User: The target is an acyl carrier protein from Chloroflexota, and its site is a mostly helical surface rich in hydrophobic and acidic residues. The binder is a nanobody, numbered sequentially rather than by an antibody scheme.

Target: MSVSPSVEETVKKIVMRIVRKKEDEYSPNATFEDMKADSLDIVQILVAVEDTYDIEIPDEDLEDVTDMESFVTVIERIIAEKE

Starting binder: QVQLVESGGGLVQAGGSLRLSCAVSGRIPGYSETGWFRQAPGKEREFVATIGSAVRFTLYADSVKGRFTISRDTAKNMVFLQMNSLKIEDTALYYCAVIVYRRLPGGSVSASPAYWGQGTQVTVSS

Computed backbone of the complex, before any changes:
């Protein structure tokens, strides 16, 4: 069985790289504010995720995003809908 | 063509409240933020607050945190700044602005204010 990174693992790497924190500081319950992400960080994360999965993340799909877990869930859904 | 129209400025006593509105018309491609900047006489324009288009992320200048609240009505393409506990130091010309994010070669993103309103005057008296 091929071991591909999960969406969560991929998102974690992108987020923690852009906010300049160690991966062990990641929590599914963390908000972008908890991780001290500024607006530029958040947009860079969105762009990096879109480029990684070749998707577009509509603004309305992000309205319910409050933490990393909900962010990952939105991305998983969009990826699944593409297939 | 993007246009920003501010309203709600005026004269208010210290300790009072005022609500600014920004009507945004036209299409803004990609990710953006809409926010408020202010400029007092003799000072440089300074950041007040922004709200994101993609994630409802709000950011406030330290000098207004806890007193001002930015919000958005997406259906009406309106952004609001509720200003409470106003101080004489809040007297300024308040501008609505749209900050646009642009993808750069190599995958990074840059941000710059791309559109500005004409401003609305807020005057706080003792």
């Amino acid at each position: 069985m091929s071991v591909s990174p999960s969406v969560e693992e991929t998102v974690k790497k992108i987020v923690m790289r852009i906010v300049r924190k160690k991966e062990d500081e990641y929590s599914p319950n963390a908000t972008f504010e908890d991780m001290k992400a500024d607006s530029l960080d958040i947009v860079q994360i969105l762009v990096a995720v879109e480029d990684t999965y070749d998707i577009e993340i509509p603004d309305e799909d992000l309205e319910d995003v409050t933490d990393m877990e909900s962010f990952v869930t939105v991305i998983e859904r969009i990826i699944a809908e593409k297939e | 063509q993007v246009q920003l129209v501010e309203s709600g400025g005026g004269l208010v006593q210290a300790g009072g409240s005022l609500r600014l509105s920004c009507a945004v018309s036209g299409r803004i491609p990609g990710y953006s933020e809409t926010g408020w900047f202010r400029q007092a006489p003799g000072k440089e324009r300074e950041f007040v607050a922004t709200i994101g288009s993609a994630v409802r992320f709000t950011l406030y200048a330290d000098s207004v945190k806890g007193r001002f609240t930015i919000s958005r009505d997406t259906a009406k393409n309106m952004v609001f700044l509720q200003m409470n506990s106003l101080k004489i130091e809040d007297t300024a010309l308040y501008y609505c602005a749209v900050i646009v994010y642009r993808r750069l070669p190599g995958g990074s993103v840059s941000a710059s204010p791309a559109y500005w309103g004409q401003g609305t005057q807020v005057t706080v008296s003792s």

How do they meet?

Reply: All structures and binding effects here are computed, not measured. The binder's Y31 and E33 in CDR1, V55 and F57 in CDR2, and Y101, R103 and V109 in CDR3 gather mainly around the target's S39–D51 helix.

User: What do V55F and S108Y do?

Reply: They bring a large predicted gain, making this design the incumbent. V55 touches the target's I42 and L62, while F55 adds F32, L46, V65 and F71, plus a backbone hydrogen bond with L62. In CDR3, S108 grazes target Q44 and Y108 has no lasting contact. The phenyl ring probably fills a hydrophobic pocket, though neither mutation is tested alone.

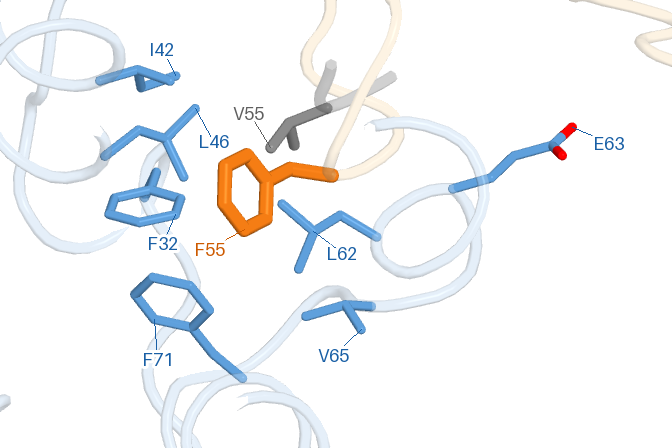
V55F, with the old side chain gray, the new one orange, and target residues including F32, I42, L62 and F71 blue. Dashes in these pictures mark polar contacts in a single prediction; the description keeps to bonds found in a majority of the models.

User: What about G30P with A54G?

Reply: The predicted effect is strongly negative. In the incumbent, G30 skims target D59 and A54 rests on target L62. The new design cannot be placed reliably on the target, so contacts cannot explain the loss.

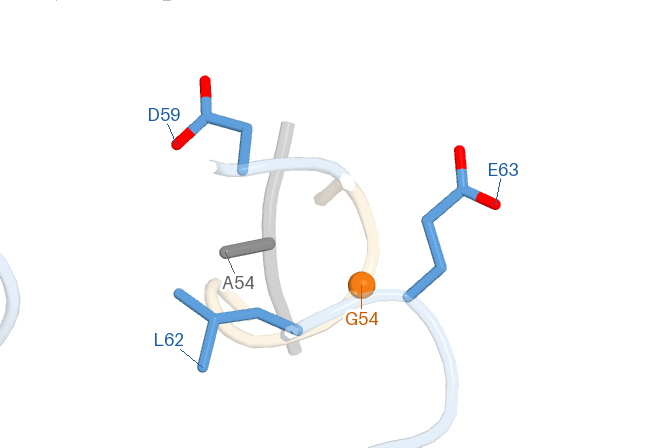
A54G beside target D59, L62 and E63.

User: And S53K with R103H?

Reply: This design is expected to be a much weaker binder. S53 hydrogen-bonds to target D59, while R103 lies against V47 and forms a salt bridge with D51. No dependable complex emerges after mutation, but a mostly neutral histidine would plausibly give up that bridge.

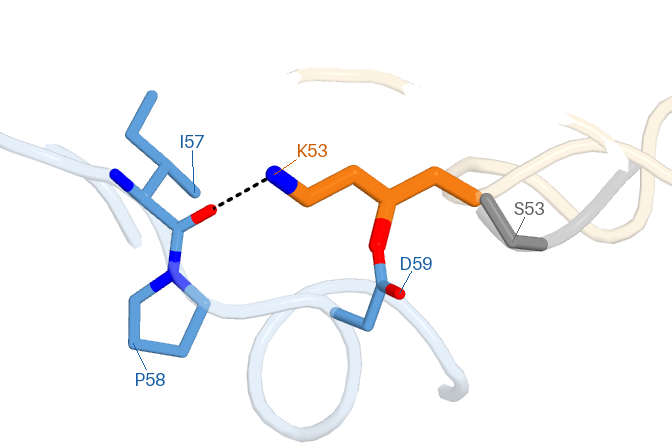
S53K near target I57, P58 and D59.

User: How do F57E and Y101R fare?

Reply: They are computed to be highly unfavorable. F57 covers the target's F32, D38, S39 and I42, and Y101 meets its S39 and V43. The new arrangement is uncertain, though charges may suit these partly hydrophobic surfaces poorly.

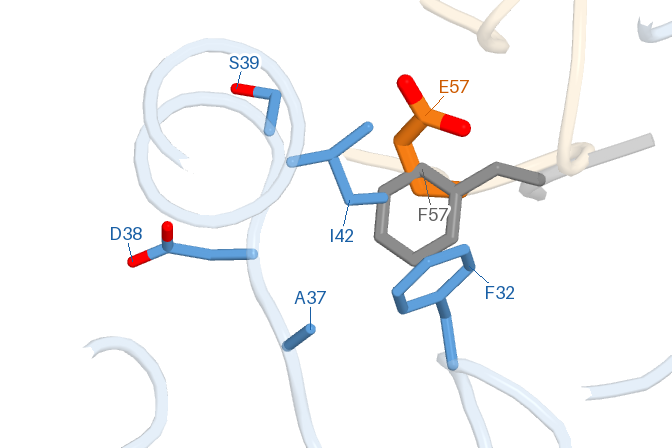
F57E with target F32, D38, S39 and I42.

User: What happens with G30D and R56W?

Reply: There is a large predicted loss. Tryptophan cannot keep R56's salt bridge to target D64, and aspartate could repel target D59, which G30 brushes. Without a trustworthy binding geometry, both explanations are tentative.

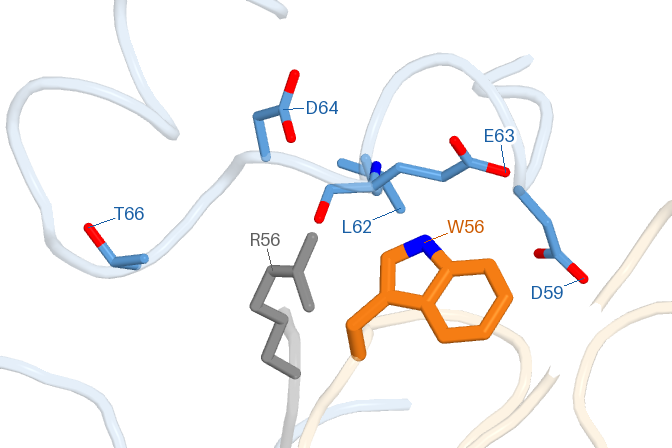
R56W near target E63, D64 and T66.

User: And L59R alone?

Reply: The modelled interaction gets stronger, and R59 joins the incumbent. Leucine at this CDR2 position hardly reaches target S39, whereas the longer, polar arginine hydrogen-bonds to it, the likely source of the gain.

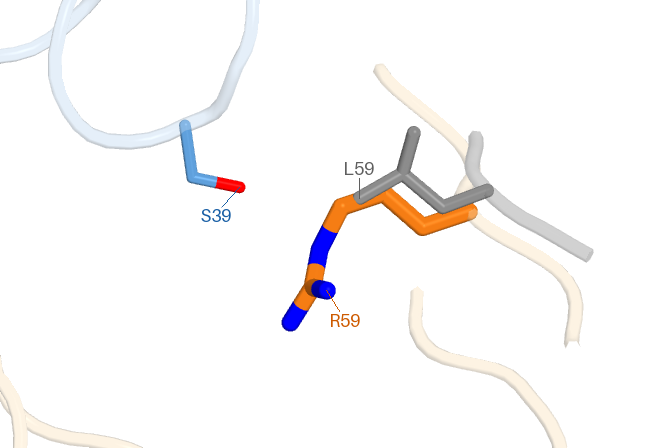
L59R beside target S39.

User: What of S53K with R56K?

Reply: The modelled interaction gets much weaker. K53 still touches target D59 but lacks serine's hydrogen bond, and K56 loses arginine's salt bridges to E63 and D64. Binder Y101 also loses its bond to S39. Positive charge alone seems insufficient along this acidic edge.

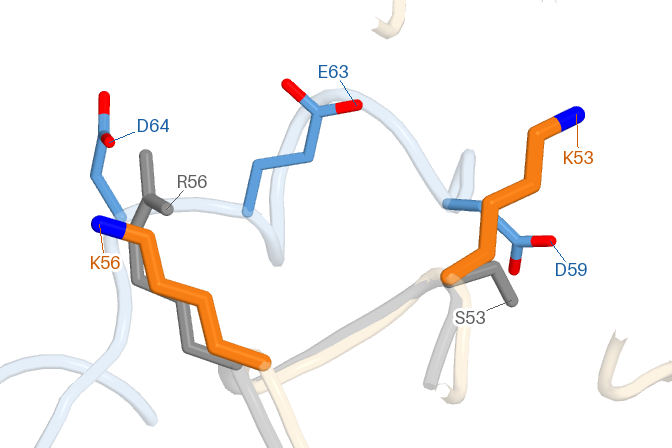
R56K and S53K with target D59, E63 and D64.

User: How about E33Q and S53G?

Reply: The predicted effect is sharply negative. The binder's Q33 keeps the hydrogen bond to target S39, but its R59 loses one there. Glycine also lacks the hydroxyl that bonds S53 to target D59. Either missing bond could matter.

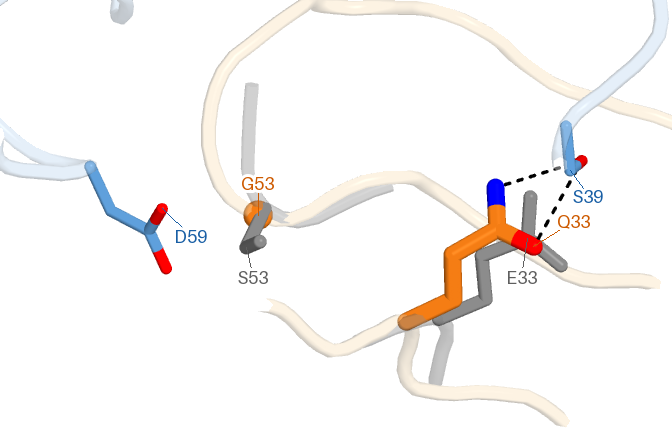
S53G and E33Q with target S39 and D59.

User: And S53T with G107Q?

Reply: Predicted binding is essentially unchanged, so the incumbent stays. Threonine retains a hydroxyl and the bond to target D59. In CDR3, G107 only grazes target Q44, while Q107 touches V47 and hydrogen-bonds to D51, without evident net benefit.

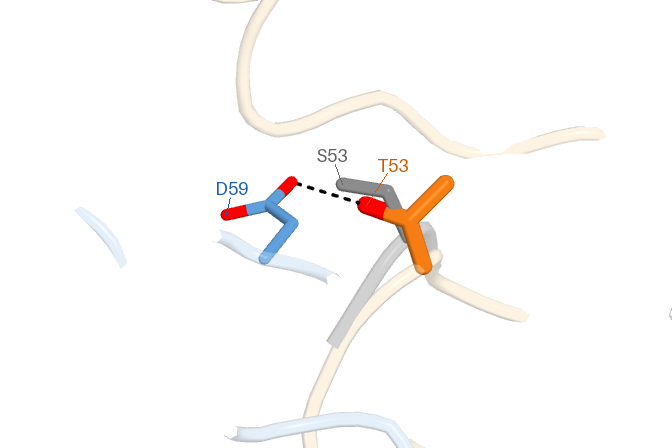
S53T beside target D59.

User: What do F55I and R103Y do?

Reply: They are computed to be very unfavorable. Of the target pocket around F55, the smaller isoleucine reaches only F32 and V65. Y103 lies on target V43 and V47 but forfeits the D51 salt bridge. Poorer filling and lost charge pairing may both contribute.

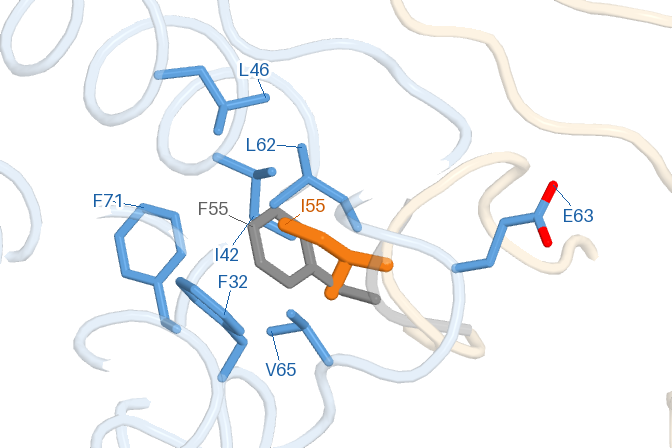
F55I among target F32, I42, L46, L62, V65 and F71.

User: What about Y31K with E33I?

Reply: A far weaker binder is expected. The mutations remove a ring from the target's I42 and V43 and a hydrogen-bond partner from its S39. No credible complex is predicted, so the new contacts are unknown.

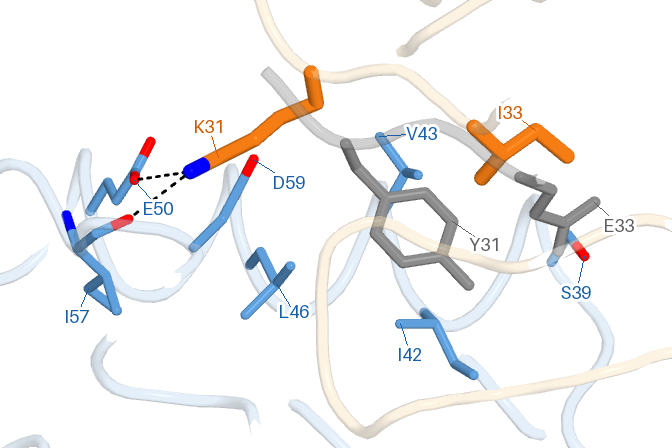
Y31K and E33I near target S39, I42, V43 and E50.

User: And G30N with S53Y?

Reply: The result is a predicted loss. Unlike glycine, N30 hydrogen-bonds to the target backbone at I57 and D59. However, bulky Y53 lacks serine's bond to D59, and binder Y101 loses its bond to S39, perhaps outweighing the additions.

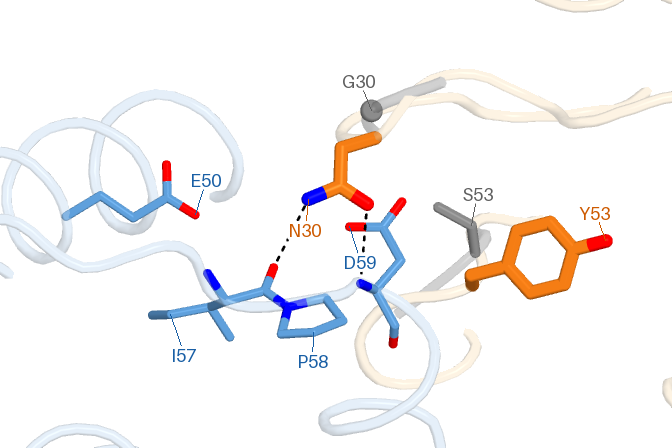
G30N and S53Y with target E50, I57, P58 and D59.

User: How do I28V and G52L fare?

Reply: Their predicted effect is positive, and both enter the incumbent. Position 28 in CDR1 has no stable target contact either way. In CDR2, leucine reaches the target's I42 and V43 where glycine offers nothing, plausibly burying more hydrophobic surface. Meanwhile binder Y31 shifts from target I42 to L46 and E50, hydrogen-bonding to the latter, and F55 loses its backbone bond.

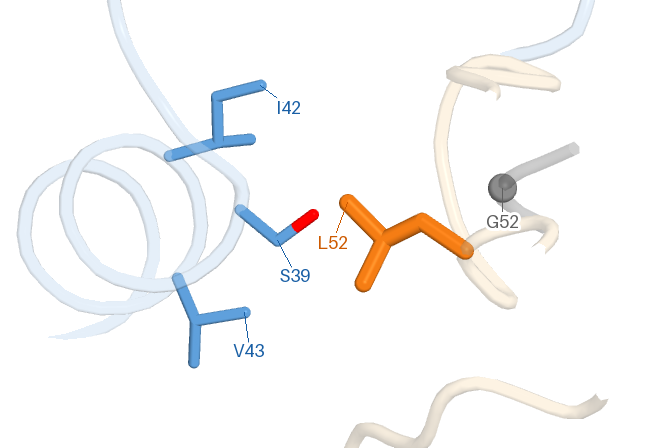
G52L beside target S39, I42 and V43.

User: What does R59W do?

Reply: It causes a large predicted loss. Tryptophan leans on target S39 without arginine's hydrogen bond, and the binder's L52 and Y101 lose contact with V43 and S39, respectively. The broad ring may crowd a spot better suited to a flexible donor.

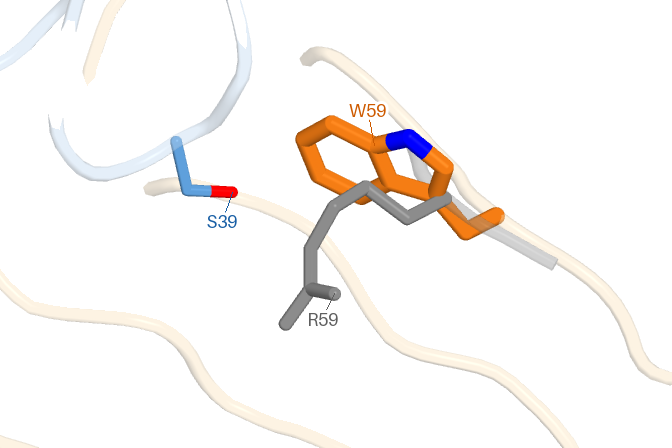
R59W beside target S39.

User: And S53N with Y101V?

Reply: The modelled interaction gets weaker. S53 now only brushes target D59, as does N53. Y101 spans the target's S39, L40 and V43, while valine reaches just V43, so reduced coverage is the likelier cause.

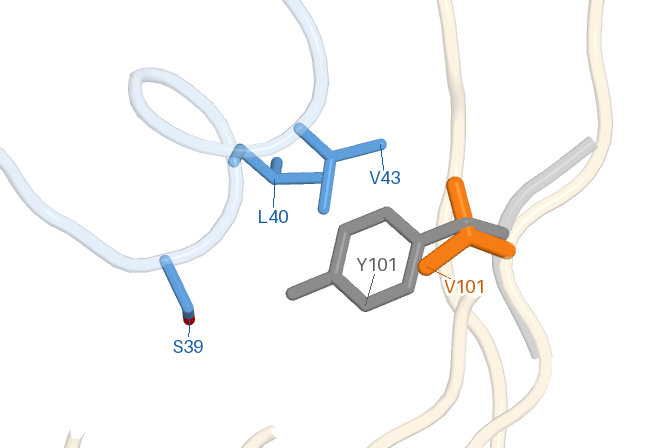
Y101V with target S39, L40 and V43.

User: How about Y31L and S53D?

Reply: This pair is computed to be unfavorable. Leucine keeps contact with target V43 and L46 but cannot make tyrosine's hydrogen bonds to E50 and the I57 backbone. D53, like serine, skims target D59 and might repel it. Binder R59 also loses its bond to S39.

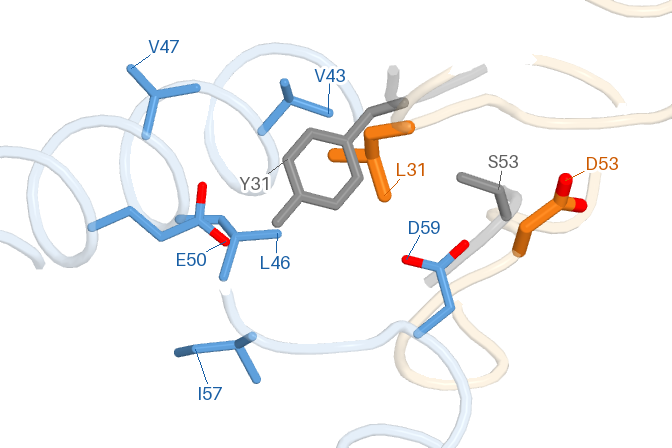
Y31L and S53D with target V43, L46, E50, I57 and D59.

User: What happens with S32Y and R56G?

Reply: The design is expected to be a stronger binder and becomes the incumbent. Binder position 32 in CDR1 makes no persistent target contact before or after, and G56 gives up arginine's salt bridge to target E63. The contacts do not explain this gain.

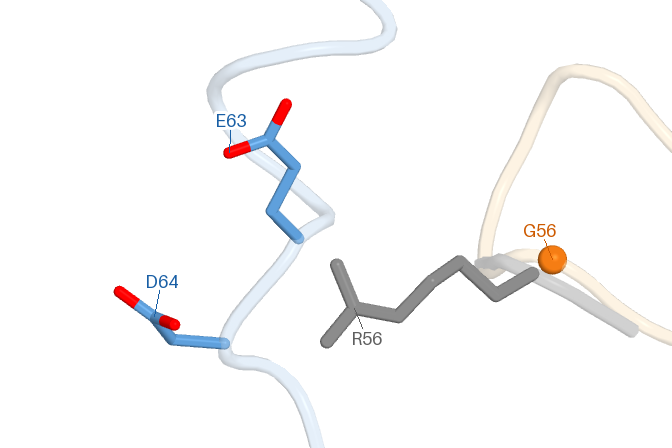
R56G near target E63 and D64.

User: Which design is best overall?

Reply: The incumbent carrying I28V, S32Y, G52L, V55F, R56G, L59R and S108Y. It shows a large predicted gain over the start, with a confidently modelled interface.

Final binder: QVQLVESGGGLVQAGGSLRLSCAVSGRVPGYYETGWFRQAPGKEREFVATILSAFGFTRYADSVKGRFTISRDTAKNMVFLQMNSLKIEDTALYYCAVIVYRRLPGGYVSASPAYWGQGTQVTVSS

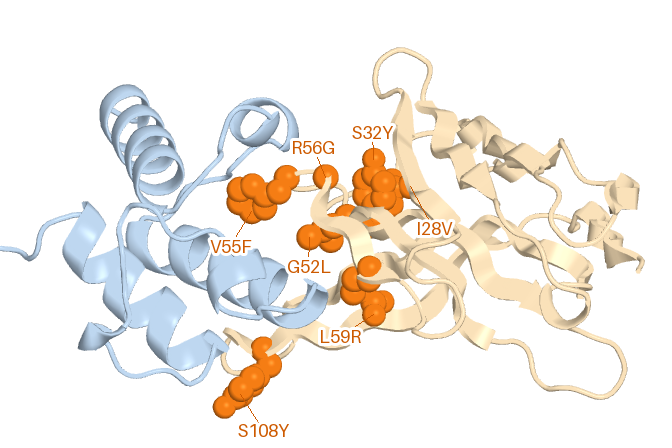
The whole final complex, with the target pale blue, the binder pale orange and side chains that differ from the start as orange spheres.

User: What does this target want from a binder?

Reply: The predictions favor hydrophobic coverage bordered by well-placed polar groups. On the binder, that means phenylalanine at 55 for the pocket around target F32, L46 and F71, aromatic rings at 57 and 101, and aliphatic L52 and V109 along the helix. At the edges, they favor Y31's hydroxyl for target E50, R103's charge for target E50 and D51, and the binder's E33 and R59 as hydrogen-bond partners for target S39.

They disfavor shrinking or charging the contacting aromatics, replacing R103, or putting tryptophan at 59. At binder position 53, only serine and threonine appear without a predicted loss. Most of these preferences are inferred from paired mutations, and only position 59 is tested alone.